# Fitting a nanobody to a Dabb family protein

A tyrosine sits on one helix of a Dabb family protein from Eubacteriales, offering a broad aromatic ring among aliphatic and charged neighbors. This protein is our target, and the binder is a 123-residue nanobody.

Target sequence: MVRHIVLWSLEGNLTKQEKKETAGKIKELLEPIKEKVPGAVKVEVIINELDSSNRDVALISEFTDTEALAAYQVHPDHLAAKEYIGSVAGNRACLDYEY

Starting binder: EVQLVESGGGVVQPGGSLRLSCAASGFTSPIEVMYWYRQAAGIERELIASITKYGRTGYVDSVKGRFTISRDNSENTMYLQMNSLRAEDTGLYYCAALVIYREGGRLYIPTYWGQGTLVTVSS

Computed backbone of the complex, before any changes:
Amino acid sequence: MVRHIVLWSLEGNLTKQEKKETAGKIKELLEPIKEKVPGAVKVEVIINELDSSNRDVALISEFTDTEALAAYQVHPDHLAAKEYIGSVAGNRACLDYEY
Amino acid sequence: EVQLVESGGGVVQPGGSLRLSCAASGFTSPIEVMYWYRQAAGIERELIASITKYGRTGYVDSVKGRFTISRDNSENTMYLQMNSLRAEDTGLYYCAALVIYREGGRLYIPTYWGQGTLVTVSS
Repeated sequence: MVRHIVLWSLEGNLTKQEKKETAGKIKELLEPIKEKVPGAVKVEVIINELDSSNRDVALISEFTDTEALAAYQVHPDHLAAKEYIGSVAGNRACLDYEY
Repeated sequence: EVQLVESGGGVVQPGGSLRLSCAASGFTSPIEVMYWYRQAAGIERELIASITKYGRTGYVDSVKGRFTISRDNSENTMYLQMNSLRAEDTGLYYCAALVIYREGGRLYIPTYWGQGTLVTVSS
């Protein structure tokens, strides 16, 4: 099993509502990909609601193996979503681990 | 029908300035991101600047500090102010727009393209 965790900030002069709307679009773009990639077990986008967080959005995802993760990352819907995310988000951090 | 129409291209001397415009019409969903791309002869089209509907901007290193992207949402128009122009800035400049919409339960994220406006920087 592979867990793929990504964190982003929606930095700039966005209001709380604009951040929530933008994070909601990221969620809409990424979560459906679970159903399109064999071996995708979980694709969940978390929108920060707490002041203690230093990031605004997280992807929490799980795959059966590293090959399933690679298939997710090159999937056409993921590539299209990545273009949007790269334009609206920054301060990206990523942690992958096997378990 | 969706259209992106660029204007403001022309011939300018090195060190000069130009202001490009991109007028968007016919969009029924908000344009999430607008882009400027440039294409020099014999080279693939390259992204040079982006601006989100909330004003977040991005630039490639080769234009940082010289080019400024801006967007007027009330007129649905994007601009590129190009200062300190160099010979290597010569090329065809394209406007592009990324939209996100839902139709029939399916999500689409198309990118639309303009026809381009020519910028020539020559002595």

Every structure and binding outcome here comes from computational prediction, not measurement. Numbering runs sequentially along each chain, without an antibody scheme.

That tyrosine is the target's Tyr84. At the start, the binder meets it with Glu32 and Val33 from the CDR1 loop and Ile100 from CDR3, while CDR2 reaches the target's Leu14, Glu18 and Val88. Each mutant is built on the best design so far, the working design, and compared with it.

## Y54F+R56K+I100F

The binder's Tyr54 rests on the target's Leu14 and Glu18 and hydrogen-bonds to Glu21. Its Arg56 touches target Val88 and the backbone of Ser87 and Ala89, and its Ile100 lies against Tyr84. The triple mutation brings a large gain in predicted affinity and becomes the working design.

Phe100 now spans the target's Lys25, Leu29 and Tyr84, Lys56 forms a salt bridge with target Glu11, and Phe54 keeps its packing without the hydrogen bond. A ring bridging two helices and a new charge pair could both help, but their contributions cannot be separated here.

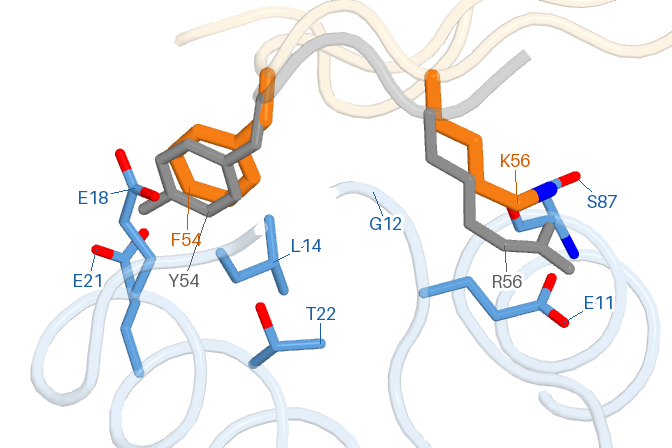
R56K and Y54F, with old side chains in gray, new ones in orange and target residues, including Glu11, Leu14 and Glu18, in blue. These views use one predicted model apiece and draw its polar contacts as dashes; the text counts only contacts that most of the models share.

## T52A

Thr52 in the binder's CDR2 only grazes the target's Ser87 and Val88. The binder bearing T52A is predicted to engage the target more tightly than the working design, so the mutation stays.

Alanine makes just as little contact, but its neighbors shift. Binder Phe54 gains a backbone-to-backbone hydrogen bond with target Asn13, and binder Lys56 reaches Val88 and trades its backbone partner Ser87 for Gly86. A smaller side chain may let the loop settle, although binder Lys53 loses its salt bridge to Glu21.

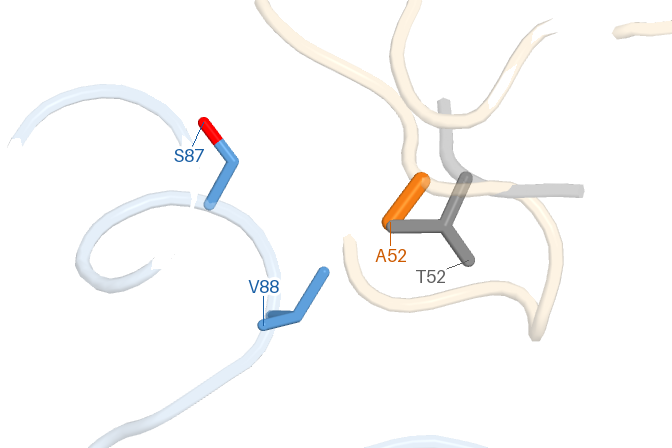
T52A beside the target's Ser87 and Val88.

## Y35N+K56L+F100Q

Binder Tyr35 touches the target's Glu83 and hydrogen-bonds to Ser87, binder Lys56 pairs with Glu11, and binder Phe100 covers Lys25, Leu29 and Tyr84. The modelled effect of replacing all three is strongly detrimental.

Asn35 keeps the hydrogen bond, but Leu56 loses the salt bridge and backbone bonds, and Gln100 hardly reaches the target. Removing charge from a polar spot and a ring from a greasy one could each be costly.

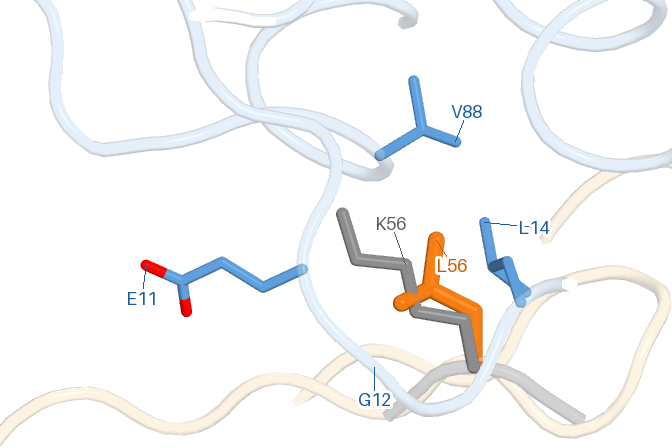
K56L near the target's Glu11 and Val88, with the old binder laid onto the new pose.

## V33Y

The binder's Val33 nestles against the target's Tyr84 and Ser87. Calculations indicate that V33Y strongly disfavors complex formation.

No reliable binding geometry emerges, so there are no new contacts to interpret. A tyrosine is probably too large for the space that valine fills.

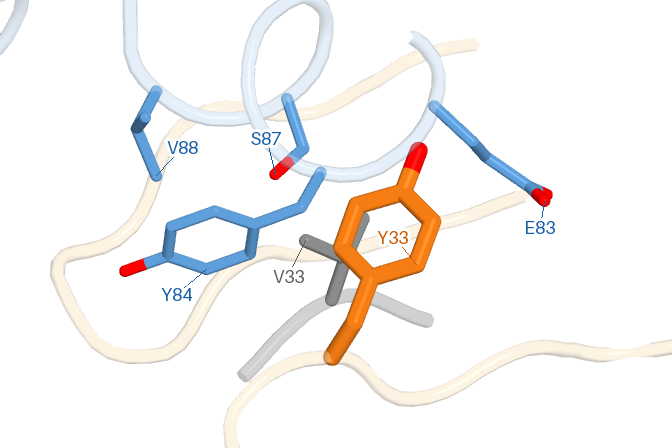
V33Y among the target's Glu83, Tyr84, Ser87 and Val88.

## L107F

Leu107 in the binder's CDR3 lies across the target's Lys25, Glu28 and Leu29. Changing it to phenylalanine gives a loss in predicted affinity.

The ring keeps only Glu28, and binder Phe100 comes away from Tyr84. Both side chains are hydrophobic, so shape is the likely problem: a flat, rigid ring may not follow this helix as leucine does.

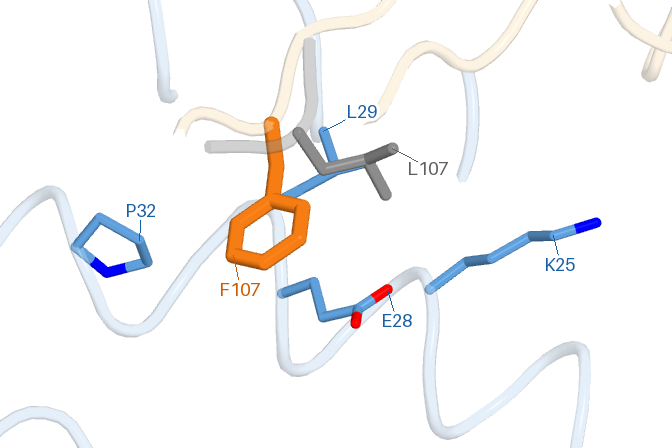
L107F with the target's Lys25, Glu28, Leu29 and Pro32.

## V33N+K56H+T111K

Binder Val33 contacts Tyr84 and Ser87, binder Lys56 holds Glu11 and the target backbone, and binder Thr111 just brushes Glu83. This mutant is expected to engage the target far less tightly than the working design.

Lys111 gains a salt bridge with target Glu83, but His56 has neither lysine's salt bridge nor its backbone bonds, and Asn33 loses Ser87. The new charge pair apparently cannot cover the losses.

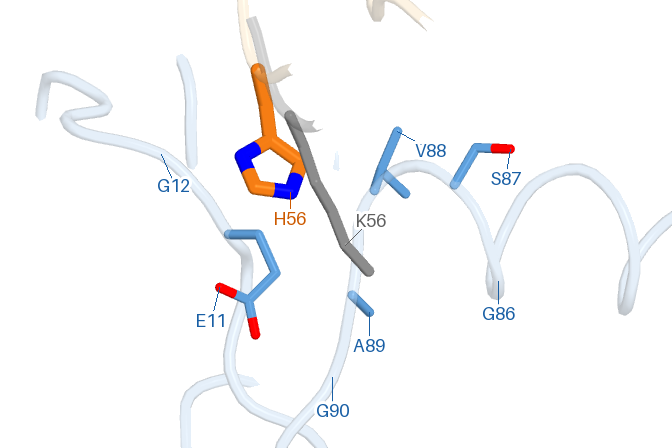
K56H near the target's Glu11, Gly12 and the stretch from Gly86 to Gly90.

## R102E+R106I+I109L

The binder's Arg102 pairs with target Glu28, its Arg106 touches Pro32 and pairs with Asp77, and its Ile109 contacts Leu29, Ala80 and Tyr84. The computed effect of these mutations on binding is highly unfavorable.

Glu102 puts a negative charge beside the target's Glu28, Ile106 makes no lasting contact, and Leu109 loses Ala80. Turning attraction into repulsion is a plausible cause, though it is not tested alone.

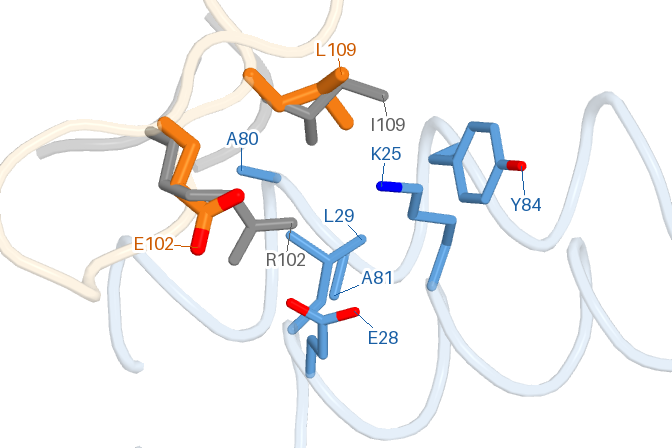
I109L and R102E with the target's Lys25, Glu28, Leu29, Ala80 and Tyr84.

## L98S+L107I+Y108Q

Binder Leu98 sits on the target's Glu83 and Tyr84, binder Leu107 on Lys25, Glu28 and Leu29, and binder Tyr108 skims Leu29. Calculations indicate that this combination strongly disfavors the complex.

Ser98 has no stable contact, Ile107 loses Lys25, and Gln108 remains peripheral. The binder's Phe100 also leaves Tyr84, suggesting that the hydrophobic cover around the target's tyrosine has thinned.

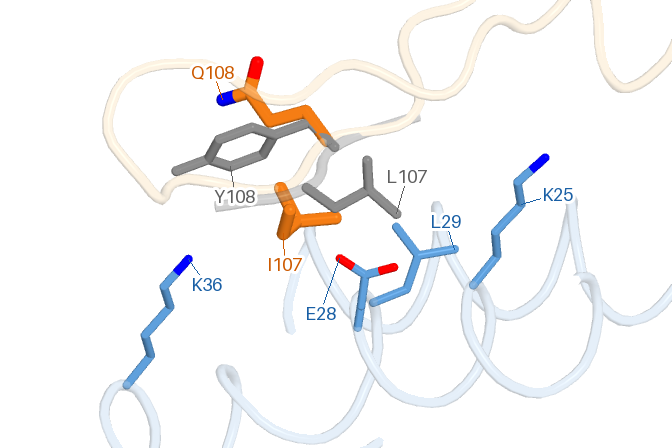
L107I and Y108Q near the target's Lys25, Glu28, Leu29 and Lys36.

## F100L+R106L+Y108E

Here the binder gives up Phe100, which spans Lys25, Leu29 and Tyr84, along with Arg106 by target Pro32 and Asp77 and the lightly engaged Tyr108. The result is a large loss in predicted affinity.

Leu100 misses the target's Leu29, and neither Leu106 nor Glu108 holds a contact. Any of the three might contribute.

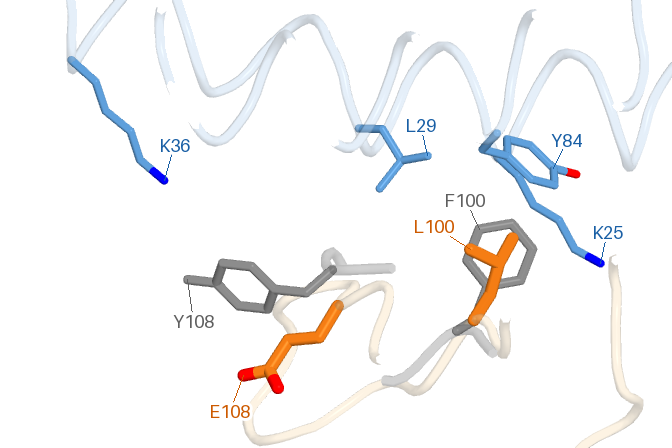
F100L and Y108E with the target's Lys25, Leu29, Lys36 and Tyr84.

## F100L+R106L

This mutant makes the same replacements of the binder's Phe100 and Arg106 but leaves its Tyr108 alone. It is predicted to engage the target much less tightly than the working design.

Leu100 again falls short of target Leu29, and Leu106 finds no regular partner. The large loss therefore does not require Y108E.

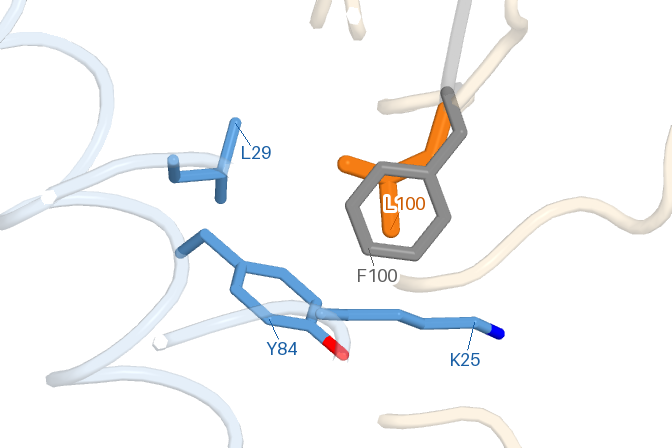
F100L beside the target's Lys25, Leu29 and Tyr84.

## F100L

Now only the binder's Phe100 changes, removing the ring from the target's Lys25, Leu29 and Tyr84. The modelled effect on binding is strongly detrimental.

Leucine keeps Lys25 and Tyr84 but loses Leu29. The binder's Val33 also slips off Tyr84, and its Tyr35 and Tyr37 off Glu83. This one mutation is enough for a large loss, probably because the ring's reach ties both helices into one packed surface.

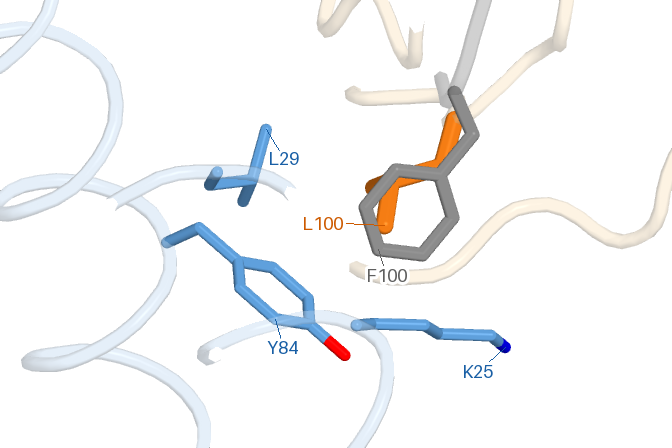
F100L with target residues Lys25, Leu29 and Tyr84.

## I109L+T111Y

Binder Ile109 touches the target's Leu29, Ala80 and Tyr84, while binder Thr111 scarcely meets Glu83. Calculations indicate that this pair of mutations disfavors complex formation.

Tyr111 packs against and hydrogen-bonds to Glu83, but the binder's Tyr35 and Leu98 lose their contact with it, and Leu109 misses Ala80. The new ring may be displacing existing contacts more than adding to them.

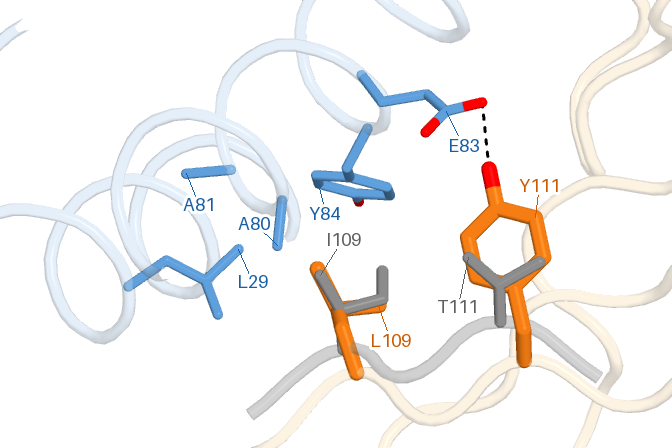
I109L and T111Y near the target's Leu29, Ala80, Glu83 and Tyr84.

## E32R+K56I

The binder's Glu32 leans on target Tyr84, and its Lys56 links Glu11 with Val88 and the nearby backbone. Mutating both leads to a large drop in predicted affinity.

The binder cannot be placed with confidence, so any explanation is tentative. Isoleucine cannot make lysine's polar bonds, and Arg32 might be repelled by the target's Lys25.

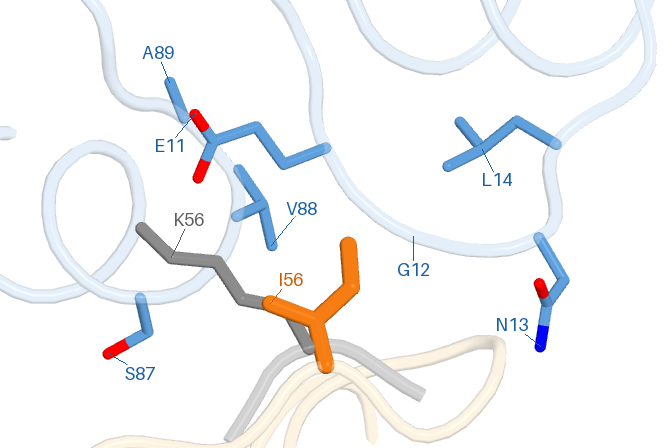
K56I near the target's Glu11, Ser87 and Val88, with the mutant laid onto the earlier design's pose.

## V33T+K56R+R106V

Binder Val33 rests on Tyr84 and Ser87, while the binder's Lys56 and Arg106 pair with target Glu11 and Asp77, respectively. The mutant is expected to hold the target far less tightly than the working design.

Thr33 hydrogen-bonds to Ser87 but leaves Tyr84, Arg56 keeps the salt bridge and backbone bonds, and Val106 is almost out of contact. Binder Tyr35 loses its own bond to Ser87, so the threonine hydroxyl may be competing with it, though the cause is not isolated.

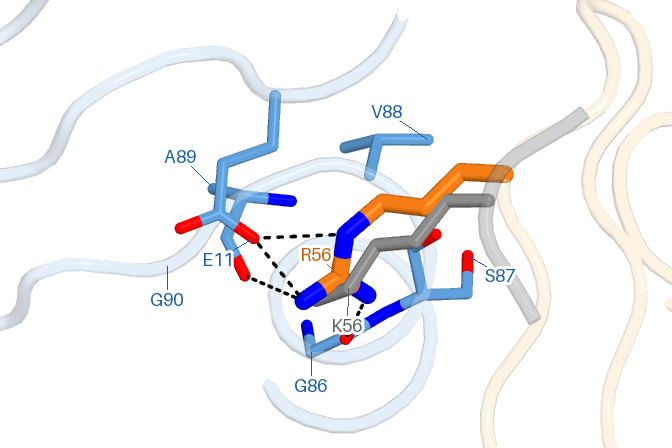
K56R with the target's Glu11, Gly86, Ser87, Val88 and Ala89.

## V33L

This mutation adds one carbon to the binder's Val33, which sits against target Tyr84 and Ser87. Its predicted effect on binding is sharply unfavorable.

Leu33 retains only Ser87. The binder's Tyr35 loses both Glu83 and Ser87, and its Tyr37 loses Glu83. As with tyrosine at this position, extra bulk seems to pry the interface apart.

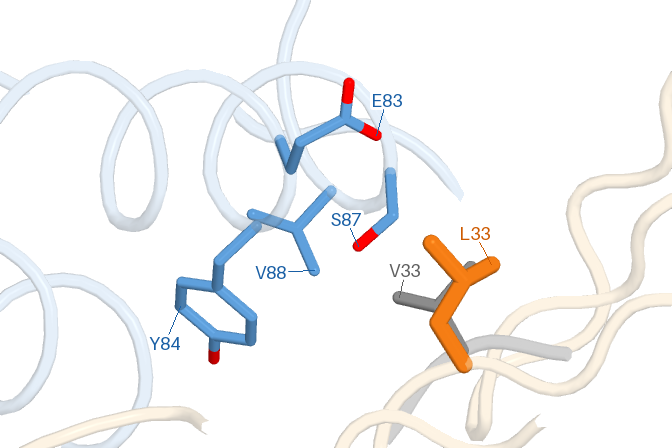
V33L among the target's Glu83, Tyr84, Ser87 and Val88.

## R106L+P110A

Binder Arg106 touches the target's Pro32 and pairs with Asp77, but also lies near its positively charged Lys36. Binder Pro110 makes no persistent contact. Calculations indicate that the two mutations favor complex formation, and both join the working design.

Leu106 keeps Pro32 while shedding the salt bridge and the like-charge encounter, and Ala110 stays off the target. Relief of repulsion may help, as may freeing the loop from proline's constraint. Earlier R106L mutants all carry F100L, so they cannot tell us which mutation matters.

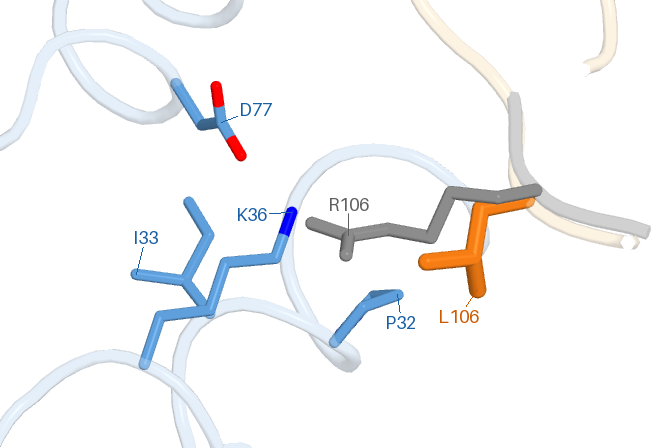
R106L beside the target's Pro32, Ile33, Lys36 and Asp77.

## L98R+F100L

The binder's Leu98 now rests on target Tyr84, which its Phe100 also covers along with Lys25 and Leu29. Replacing both gives a large loss in predicted affinity.

Arg98 trades Tyr84 for a salt bridge with target Glu83, and Leu100 again misses Leu29. F100L could account for the loss by itself, and the added charge pair does not rescue it.

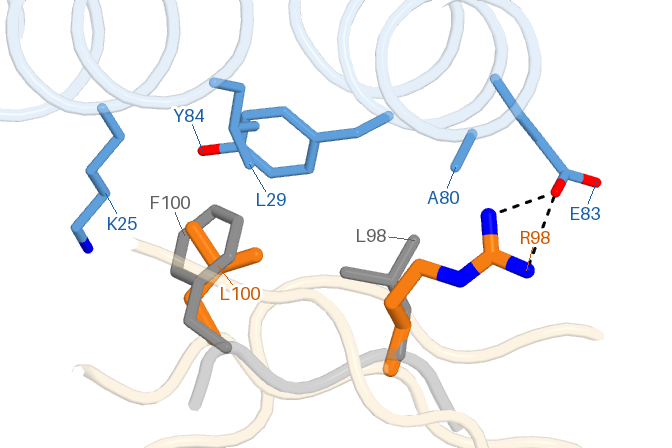
F100L and L98R with the target's Lys25, Leu29, Glu83 and Tyr84.

## The final design: T52A+Y54F+R56K+I100F+R106L+P110A

The best design carries these six mutations. Its interface is modelled with confidence, and its predicted binding is far better than the starting binder's.

Final binder: EVQLVESGGGVVQPGGSLRLSCAASGFTSPIEVMYWYRQAAGIERELIASIAKFGKTGYVDSVKGRFTISRDNSENTMYLQMNSLRAEDTGLYYCAALVFYREGGLLYIATYWGQGTLVTVSS

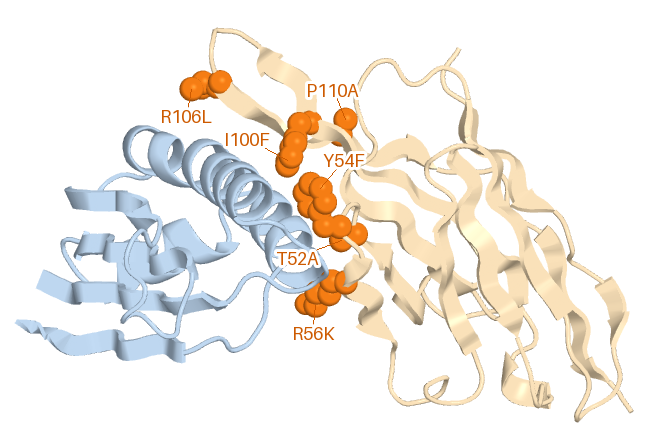
The final complex, with the target in pale blue, the binder in pale orange and side chains that differ from the start as orange spheres.

## What this target wants

The predictions favor a closely fitted hydrophobic center over the target's Lys25, Leu29 and Tyr84. Single mutations give the clearest preferences in the binder: phenylalanine over leucine at 100, compact valine over leucine or tyrosine at 33, and leucine over phenylalanine at 107. The binder's Leu98 and Ile109 complete the patch, though they are changed only in combinations.

Around that center, the models favor polar partners: binder Tyr35 for target Ser87, framework Tyr37 for Glu83, and the binder's positive Lys53, Lys56 and Arg102 for Glu21, Glu11 and Glu28. They prefer a small alanine at binder position 52, and the best design places its nonpolar Phe54 and Leu106 on target Leu14 and Pro32.

The predictions argue against adding bulk at binder position 33 or removing the ring at 100 and, less directly, against losing the positive charge at 56 or reversing it at 102. New polar bonds to the target's Glu83 never pay off in mutants that also give up established packing.